Substitutions in a minibinder against a NifU N-terminal domain protein

The target was a NIF system FeS cluster assembly NifU N-terminal domain-containing protein from Alphaproteobacteria: MANELYQKQIIELARESRKRTRIDAPDTTIRFDNPLCGDRIDLDFLIEDGRISDIGFKVRGCALCEASSELLAQNANGYQLQELNTVGSKLSDYLVGKIENPDWEGFEVFEPVKSVPPRHECVLLPFNAIKKVI

The starting binder had 68 residues: DFFDYFNNEQLLFYFFIFFLDYWYEKNGGYDIDDPEYRKQYKEFVKWLKKNKGKVTEKTALKFLKKLQ

Computed backbone of the complex, before any changes:
């Protein structure tokens, strides 16, 4: 049974994600389309001195995709793009129970996803998009 | 059939996300405090528990459309 607190947190992140916009002139854009389920994300980055200074996105997917994309936008400033692959790998390890602590505190909202493997790819969507390019 | 191996918590969480996507498509937003949201979600949870072992995304969608 999903905890109502986790439900509220996921819903709020998804709602916040929908306030996000694309960046007009990004330094890098990463696009990922999943033809099997129709999920899509466009990630835009501004880069200063090799590190992310701003993020924009547009996502079409489930509420978990939206929540994960929002957490990316809330936490990724200051990272190199390459470092986000490590964040994504640790999130994957967290979901399967190999580690107890993901890089970002907000990822703990996904605790109920751990026992629902078909939903792991929803949470990982923005990171899988980055991994495909970077 | 795939869902036959889920316990109640797994089933409810999977279909909580399914319900959110359905609700957003229909209404354009999420409001957990909307009385109609709470009413339909409550009925959906009741249906899921009663129909464990027979739930698919197709049957779930059919049920949700009937609640309208």
């Amino acid at each position: 049974m999903a905890n109502e607190l986790y439900q509220k947190q996921i819903i709020e992140l998804a709602r916040e994600s929908r306030k996000r916009t694309r960046i007009d002139a990004p330094d890098t854009t990463i696009r990922f389309d999943n033809p099997l389920c129709g999920d899509r994300i466009d990630l835009d980055f501004l880069i200063e001195d090799g590190r992310i200074s701003d993020i924009g996105f547009k996502v079409r997917g489930c509420a978990l995709c939206e929540a994960s994309s929002e957490l990316l936008a809330q936490n990724a400033n200051g990272y190199q793009l390459q470092e986000l692959n490590t964040v994504g790998s640790k999130l994957s390890d967290y979901l399967v129970g190999k580690i107890e602590n993901p890089d970002w505190e907000g990822f703990e909202v996904f605790e109920p996803v751990k026992s629902v493997p078909p939903r792991h790819e929803c949470v990982l969507l923005p990171f899988n998009a980055i991994k495909k390019v970077i | 059939d795939f869902f036959d191996y889920f316990n109640n918590e797994q089933l409810l969480f999977y279909f909580f996300i399914f319900f959110l996507d359905y609700w957003y498509e229909k209404n354009g937003g999420y409001d957990i405090d909307d009385p109609e949201y709470r009413k339909q979600y409550k009925e959906f949870v009741k249906w899921l528990k009663k129909n464990k072992g027979k739930v698919t995304e197709k049957t779930a969608l059919k049920f949700l459309k009937k609640l309208q």

The target site had a nonpolar center, including I10, I11, A63, L64, P112, V113 and V116, bordered by R15, R18 and R119. The binder covered it mainly with its first helix and the flanking loops. All structures and effects were computed, not measured, by comparing predicted interfaces. Each variant was built on and compared with the reference, the best design up to that point.

The predicted grip of the L12M+Y30W variant loosened sharply. Binder position 12 lost its contact with target M1. At loop position 30, tryptophan still lay against target I11 and R18 but lost the tyrosine's hydrogen bond to R18. Binder Y14 also lost its backbone hydrogen bond to target R119, so the cost may have been spread along the interface.

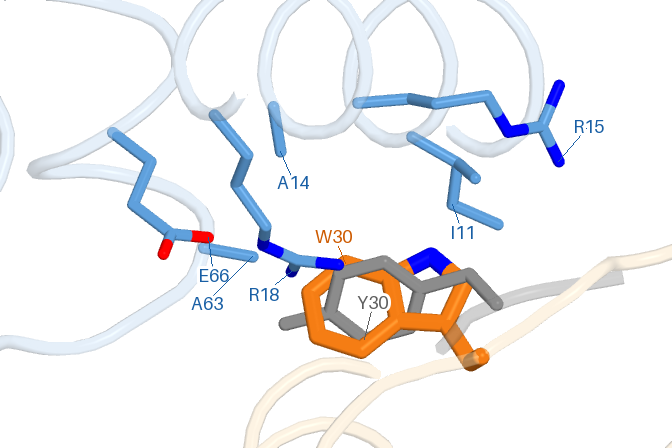
Y30W near target I11, R15 and R18, with the old side chain gray, the new one orange and target residues blue. These views use one predicted model apiece and draw its polar contacts as dashes; the discussion ignores those that don't recur across predictions.

With Y14H+F16L included, the binder was expected to fall far below the reference. In the first helix, Y14 had rested on target V116 and R119, and F16 on target Q7 and I11. The variant could not be placed reliably, suggesting that at least one large ring was needed.

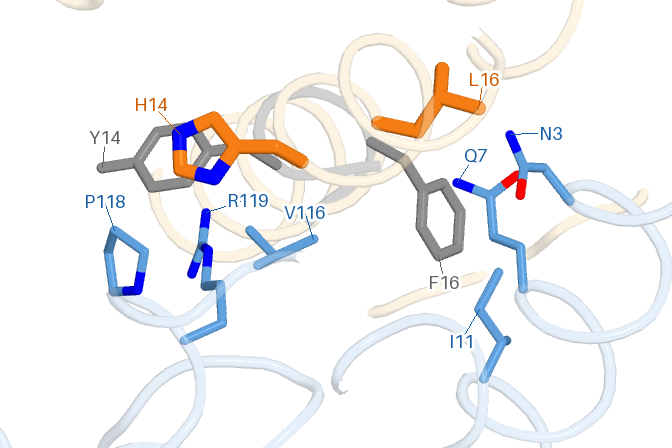
Y14H+F16L with target Q7, I11, V116 and R119.

In the F13L+Y41N variant, modelled recognition of the target was poorer. Binder F13 had nestled among target I10, L64, P112 and V113; leucine kept only P112 of these and shifted toward target Y6 and V116. In the binder's second helix, N41 lost the hydrogen bond to target Q7. Either loss could account for the decline.

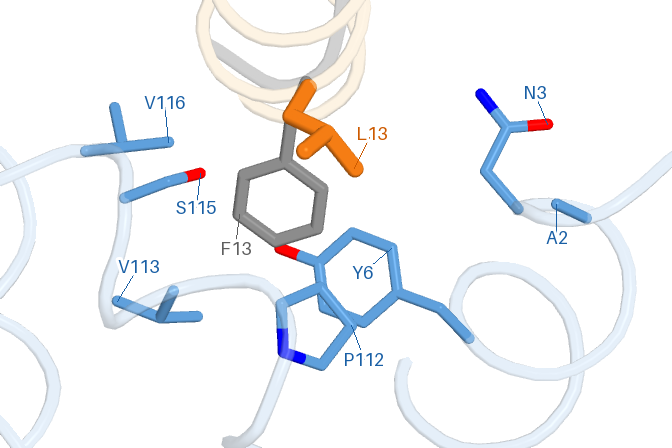
F13L with target Y6, P112, V113 and V116.

For predicted binding, L12I+F13H was harmful. Binder I12 only grazed target N3, and H13 retained just target P112. A new salt bridge from binder R38 to target E4 did not compensate. The smaller, more polar ring probably suited this hydrophobic patch less well than phenylalanine.

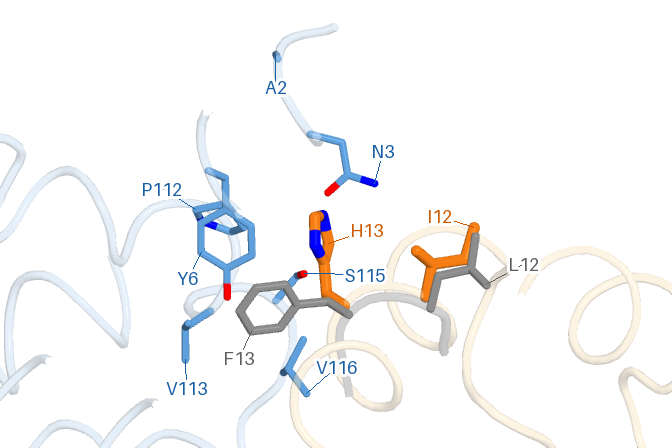
L12I+F13H with target N3, P112 and V113.

The computed hold of F2Y+Q10Y on the target slackened greatly. Binder Q10 had hydrogen-bonded to the backbone of target S115, whereas Y10 lay on target V116 and P118. Binder F6 lost those same partners and position 2 left P118, suggesting that the bulky Y10 displaced the binder's N-terminal loop.

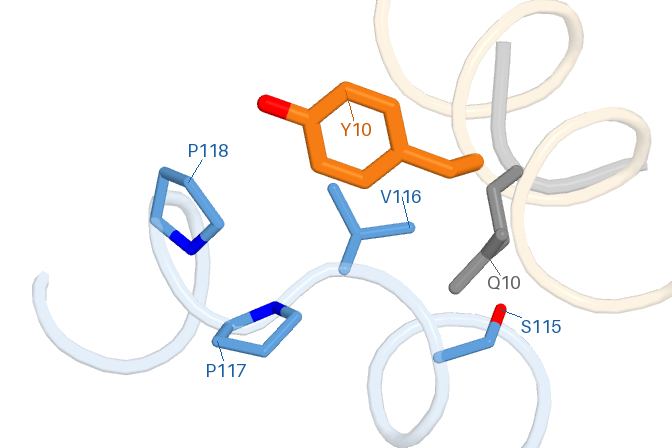
Q10Y with target S115, V116 and P118.

A binder carrying E9K+Y24F was predicted to underperform the reference. Binder K9 lost the glutamate's hydrogen bond to the backbone of target M1. Binder F24 stayed against target R18 but had no hydroxyl to bond with it, a plausible cost at this polar edge.

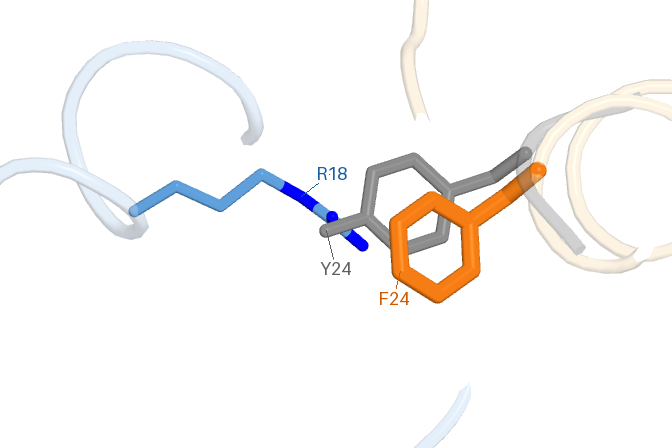
Y24F beside target R18.

Predicted recognition was far poorer in the F2L+F16H variant, which had no dependable binding position. Binder F2 had touched target P118, and binder F16 had covered target Q7 and I11. Histidine may be too polar to cover I11, although its effect was not isolated.

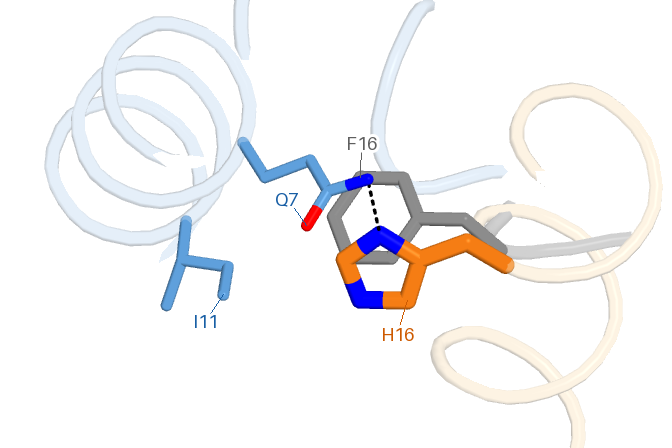
F16H with target Q7 and I11.

F13A+I17D was very harmful to modelled binding. Binder A13 only brushed target P112 and V116. Binder D17 kept the isoleucine's contacts with target C62, L64 and R119, adding a salt bridge to R119 and hydrogen bonds to the target backbone at A63 and L64, while binder D21 lost its bond to A63. The new polar contacts apparently could not repay the missing ring and the cost of burying a charge.

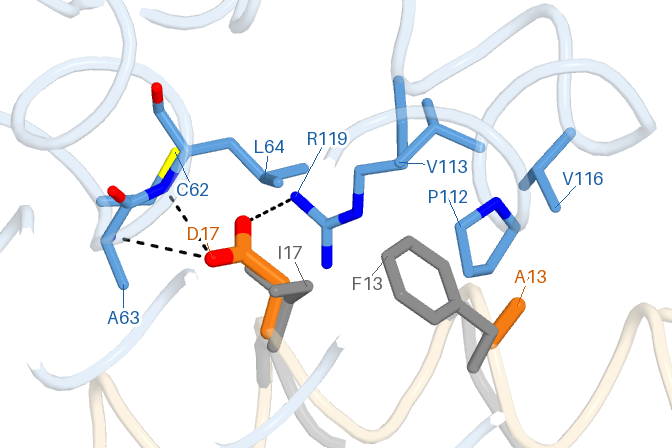
F13A+I17D with target A63, L64, P112 and R119.

The expected grip of the E9V+F16T variant weakened severely, and no trustworthy complex emerged. Valine could not make the side-chain hydrogen bonds open to binder E9, which had bonded to target M1. Threonine was probably too short to span target Q7 and I11 as binder F16 had.

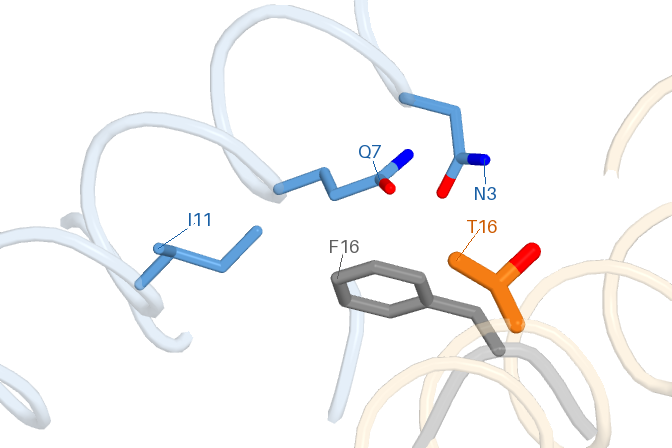
F16T with target N3, Q7 and I11.

With F2N+E9I, the binder was predicted to track the reference closely, and the pair was not kept. Contacts with target P118 and M1 disappeared from these positions at little apparent cost. Binder F2 and E9 therefore looked dispensable, pointing to the accompanying substitutions at positions 10, 16 and 24 as the likelier causes of the earlier declines.

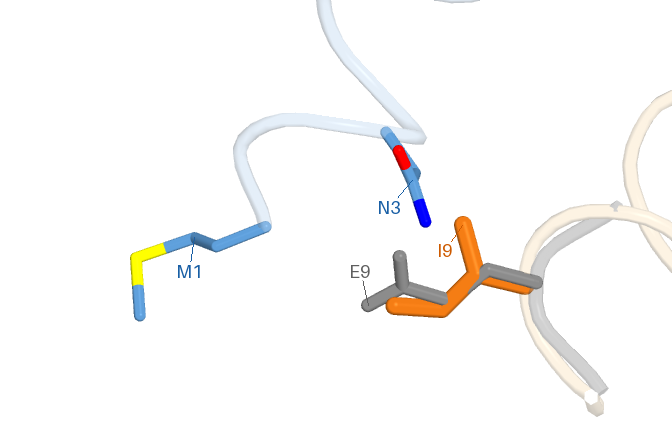
E9I with target M1 and N3.

In the I17L+Y24R variant, computed recognition was intact but no better, so the reference stood. Binder L17 kept target L64 and R119 but lost C62. Binder R24 hydrogen-bonded to the backbone of target G61 while approaching the like charge of target R18. Binder F6, F13 and Y14 also shed contacts, so gains and losses may have cancelled.

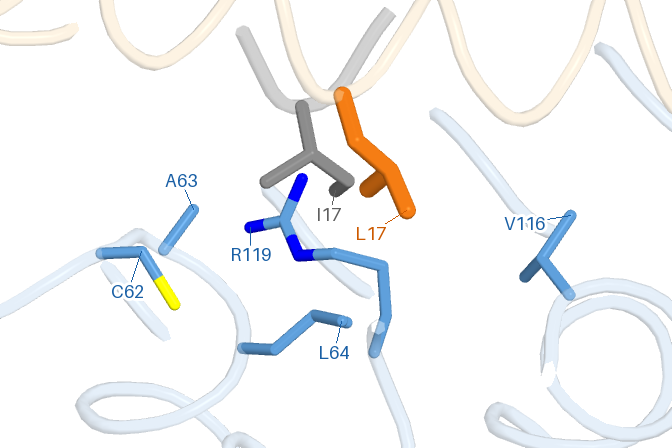
I17L with target C62, L64 and R119.

For predicted binding, D4K+I32D was beneficial, and this variant became the reference. Binder position 4 had no stable target contact before or after. In the loop following the first helix, D32 kept the isoleucine's contact with target I11 and added salt bridges to target K8 and R15. This charge pairing was the likelier source of the gain.

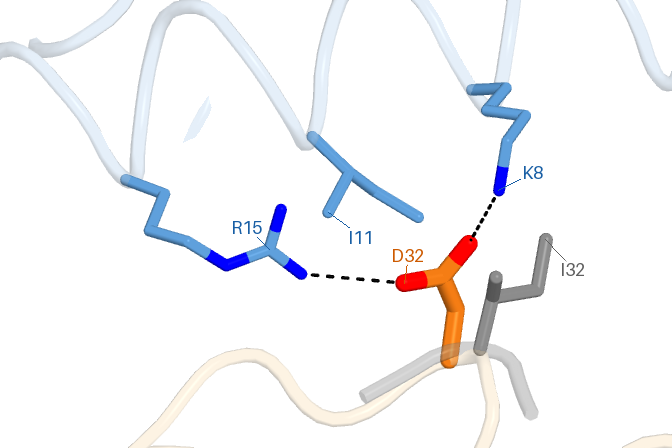
I32D with target K8, I11 and R15.

The modelled grip of L20D+Y37R was far looser than that of the new reference, and its placement was uncertain. Binder L20 had sat against target I11 and A63, whereas binder Y37 had only skimmed I11. A carboxylate facing those nonpolar side chains was probably the larger problem.

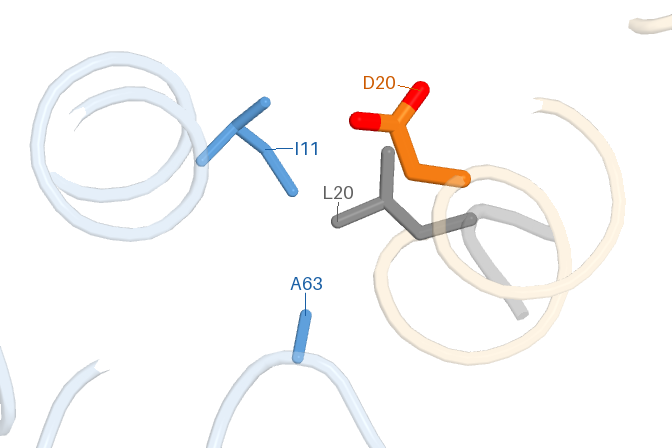
L20D with target I11 and A63.

With F18Y+Y30M present, the binder was expected to trail the reference. Binder position 18 remained in marginal contact with target R119. Binder Y30 had lain against target A14, A63 and E66 in the reference, hydrogen-bonding to E66. Methionine kept the backbone bond to target R15 and touched R18 but lost A63 and E66, suggesting that the ring and hydroxyl fitted better.

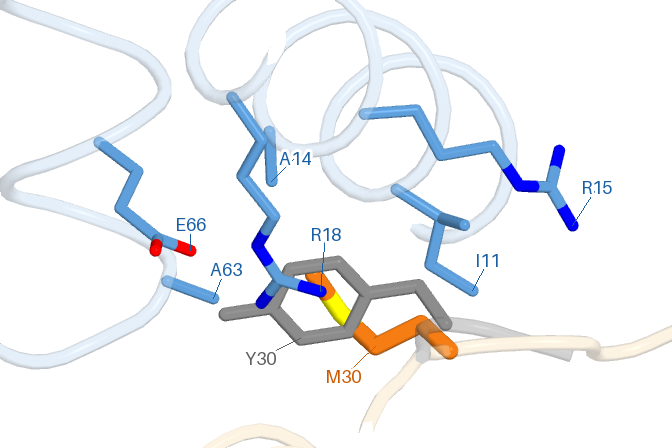
Y30M with target A14, R15, R18, A63 and E66.

In the L20R+D21P variant, predicted recognition was much poorer, with no reliable docking arrangement. Arginine put a charge where binder L20 had met target I11 and A63. Proline removed the binder side chain that had bonded to the backbone of target A63, and may also have distorted the first helix.

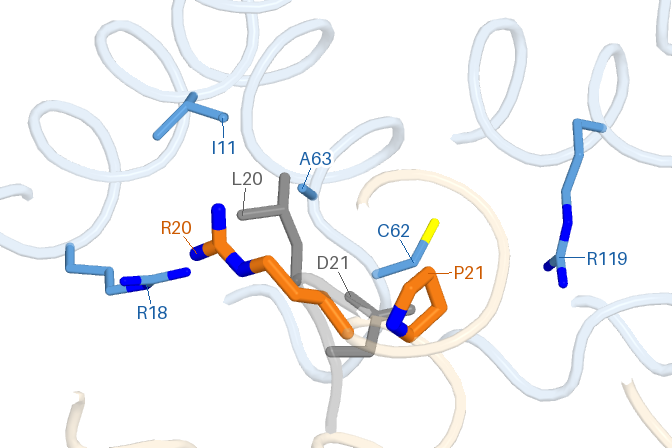
L20R+D21P with target I11, C62 and A63.

Y14W+D32N was detrimental to computed binding. Binder W14 kept target V116 and R119 and reached P118, but lost its backbone hydrogen bond to R119. Neutral binder N32 exchanged the salt bridges to target K8 and R15 for a hydrogen bond to R15. This was consistent with charge mattering at position 32, though the tryptophan may have contributed.

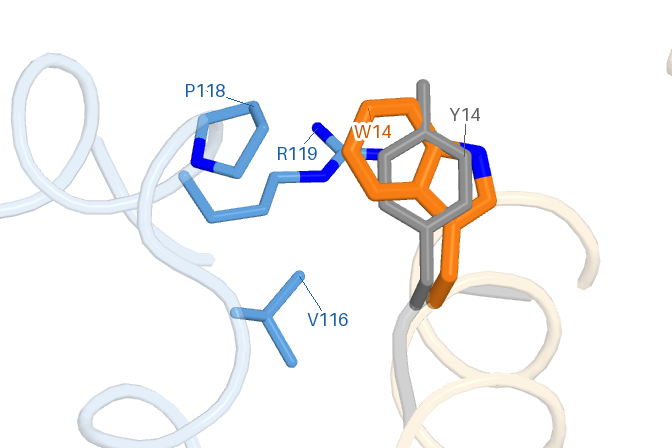
Y14W with target V116, P118 and R119.

The predicted grip of the F18V+Y24R variant tightened, and it became the reference. Binder V18, like the phenylalanine, scarcely reached target R119. Binder R24 gave up the tyrosine's hydrogen bond to target R18 but bonded to the backbone of target G61 and formed a salt bridge with target E66, plausibly offsetting repulsion from R18. That bridge was absent in I17L+Y24R, so the value of arginine may depend on the surrounding substitutions.

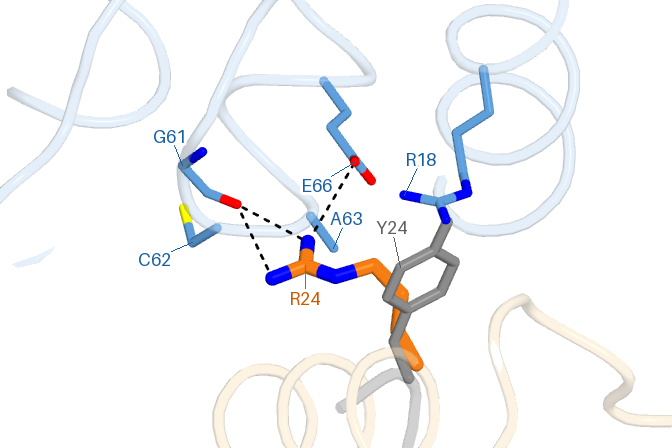
Y24R with target R18, G61 and E66.

The best design carried D4K+F18V+Y24R+I32D and was predicted to bind far better than the start, with a confidently modelled interface: DFFKYFNNEQLLFYFFIVFLDYWREKNGGYDDDDPEYRKQYKEFVKWLKKNKGKVTEKTALKFLKKLQ

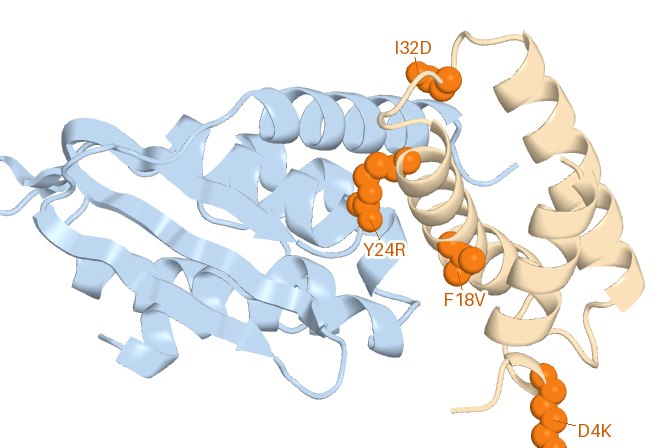
The final complex, with the target pale blue, the binder pale orange and side chains that differ from the start as orange spheres.

Overall, the predictions favored a hydrophobic helical face with matched charges at its edge, although paired substitutions left each position's role an inference. On the binder, that meant phenylalanine at 13 against target I10, L64, P112 and V113, phenylalanine at 16 over target Q7 and I11, and aliphatic residues at 17 and 20. Around this core, the favored designs kept binder Q10 and D21 bonded to the target backbone, Y14 against target V116 and R119, Y30 beside target A63 and E66, and Y41 bonded to target Q7. The gains came with aspartate at binder position 32, facing target K8 and R15, and arginine at 24 when it reached target E66. Binder positions 2 and 9 appeared tolerant. The predictions argued against smaller or more polar residues at 13 and 16, charge at 20, proline within the first helix, a bulky ring at 10, and replacing the tyrosines at 14 and 30.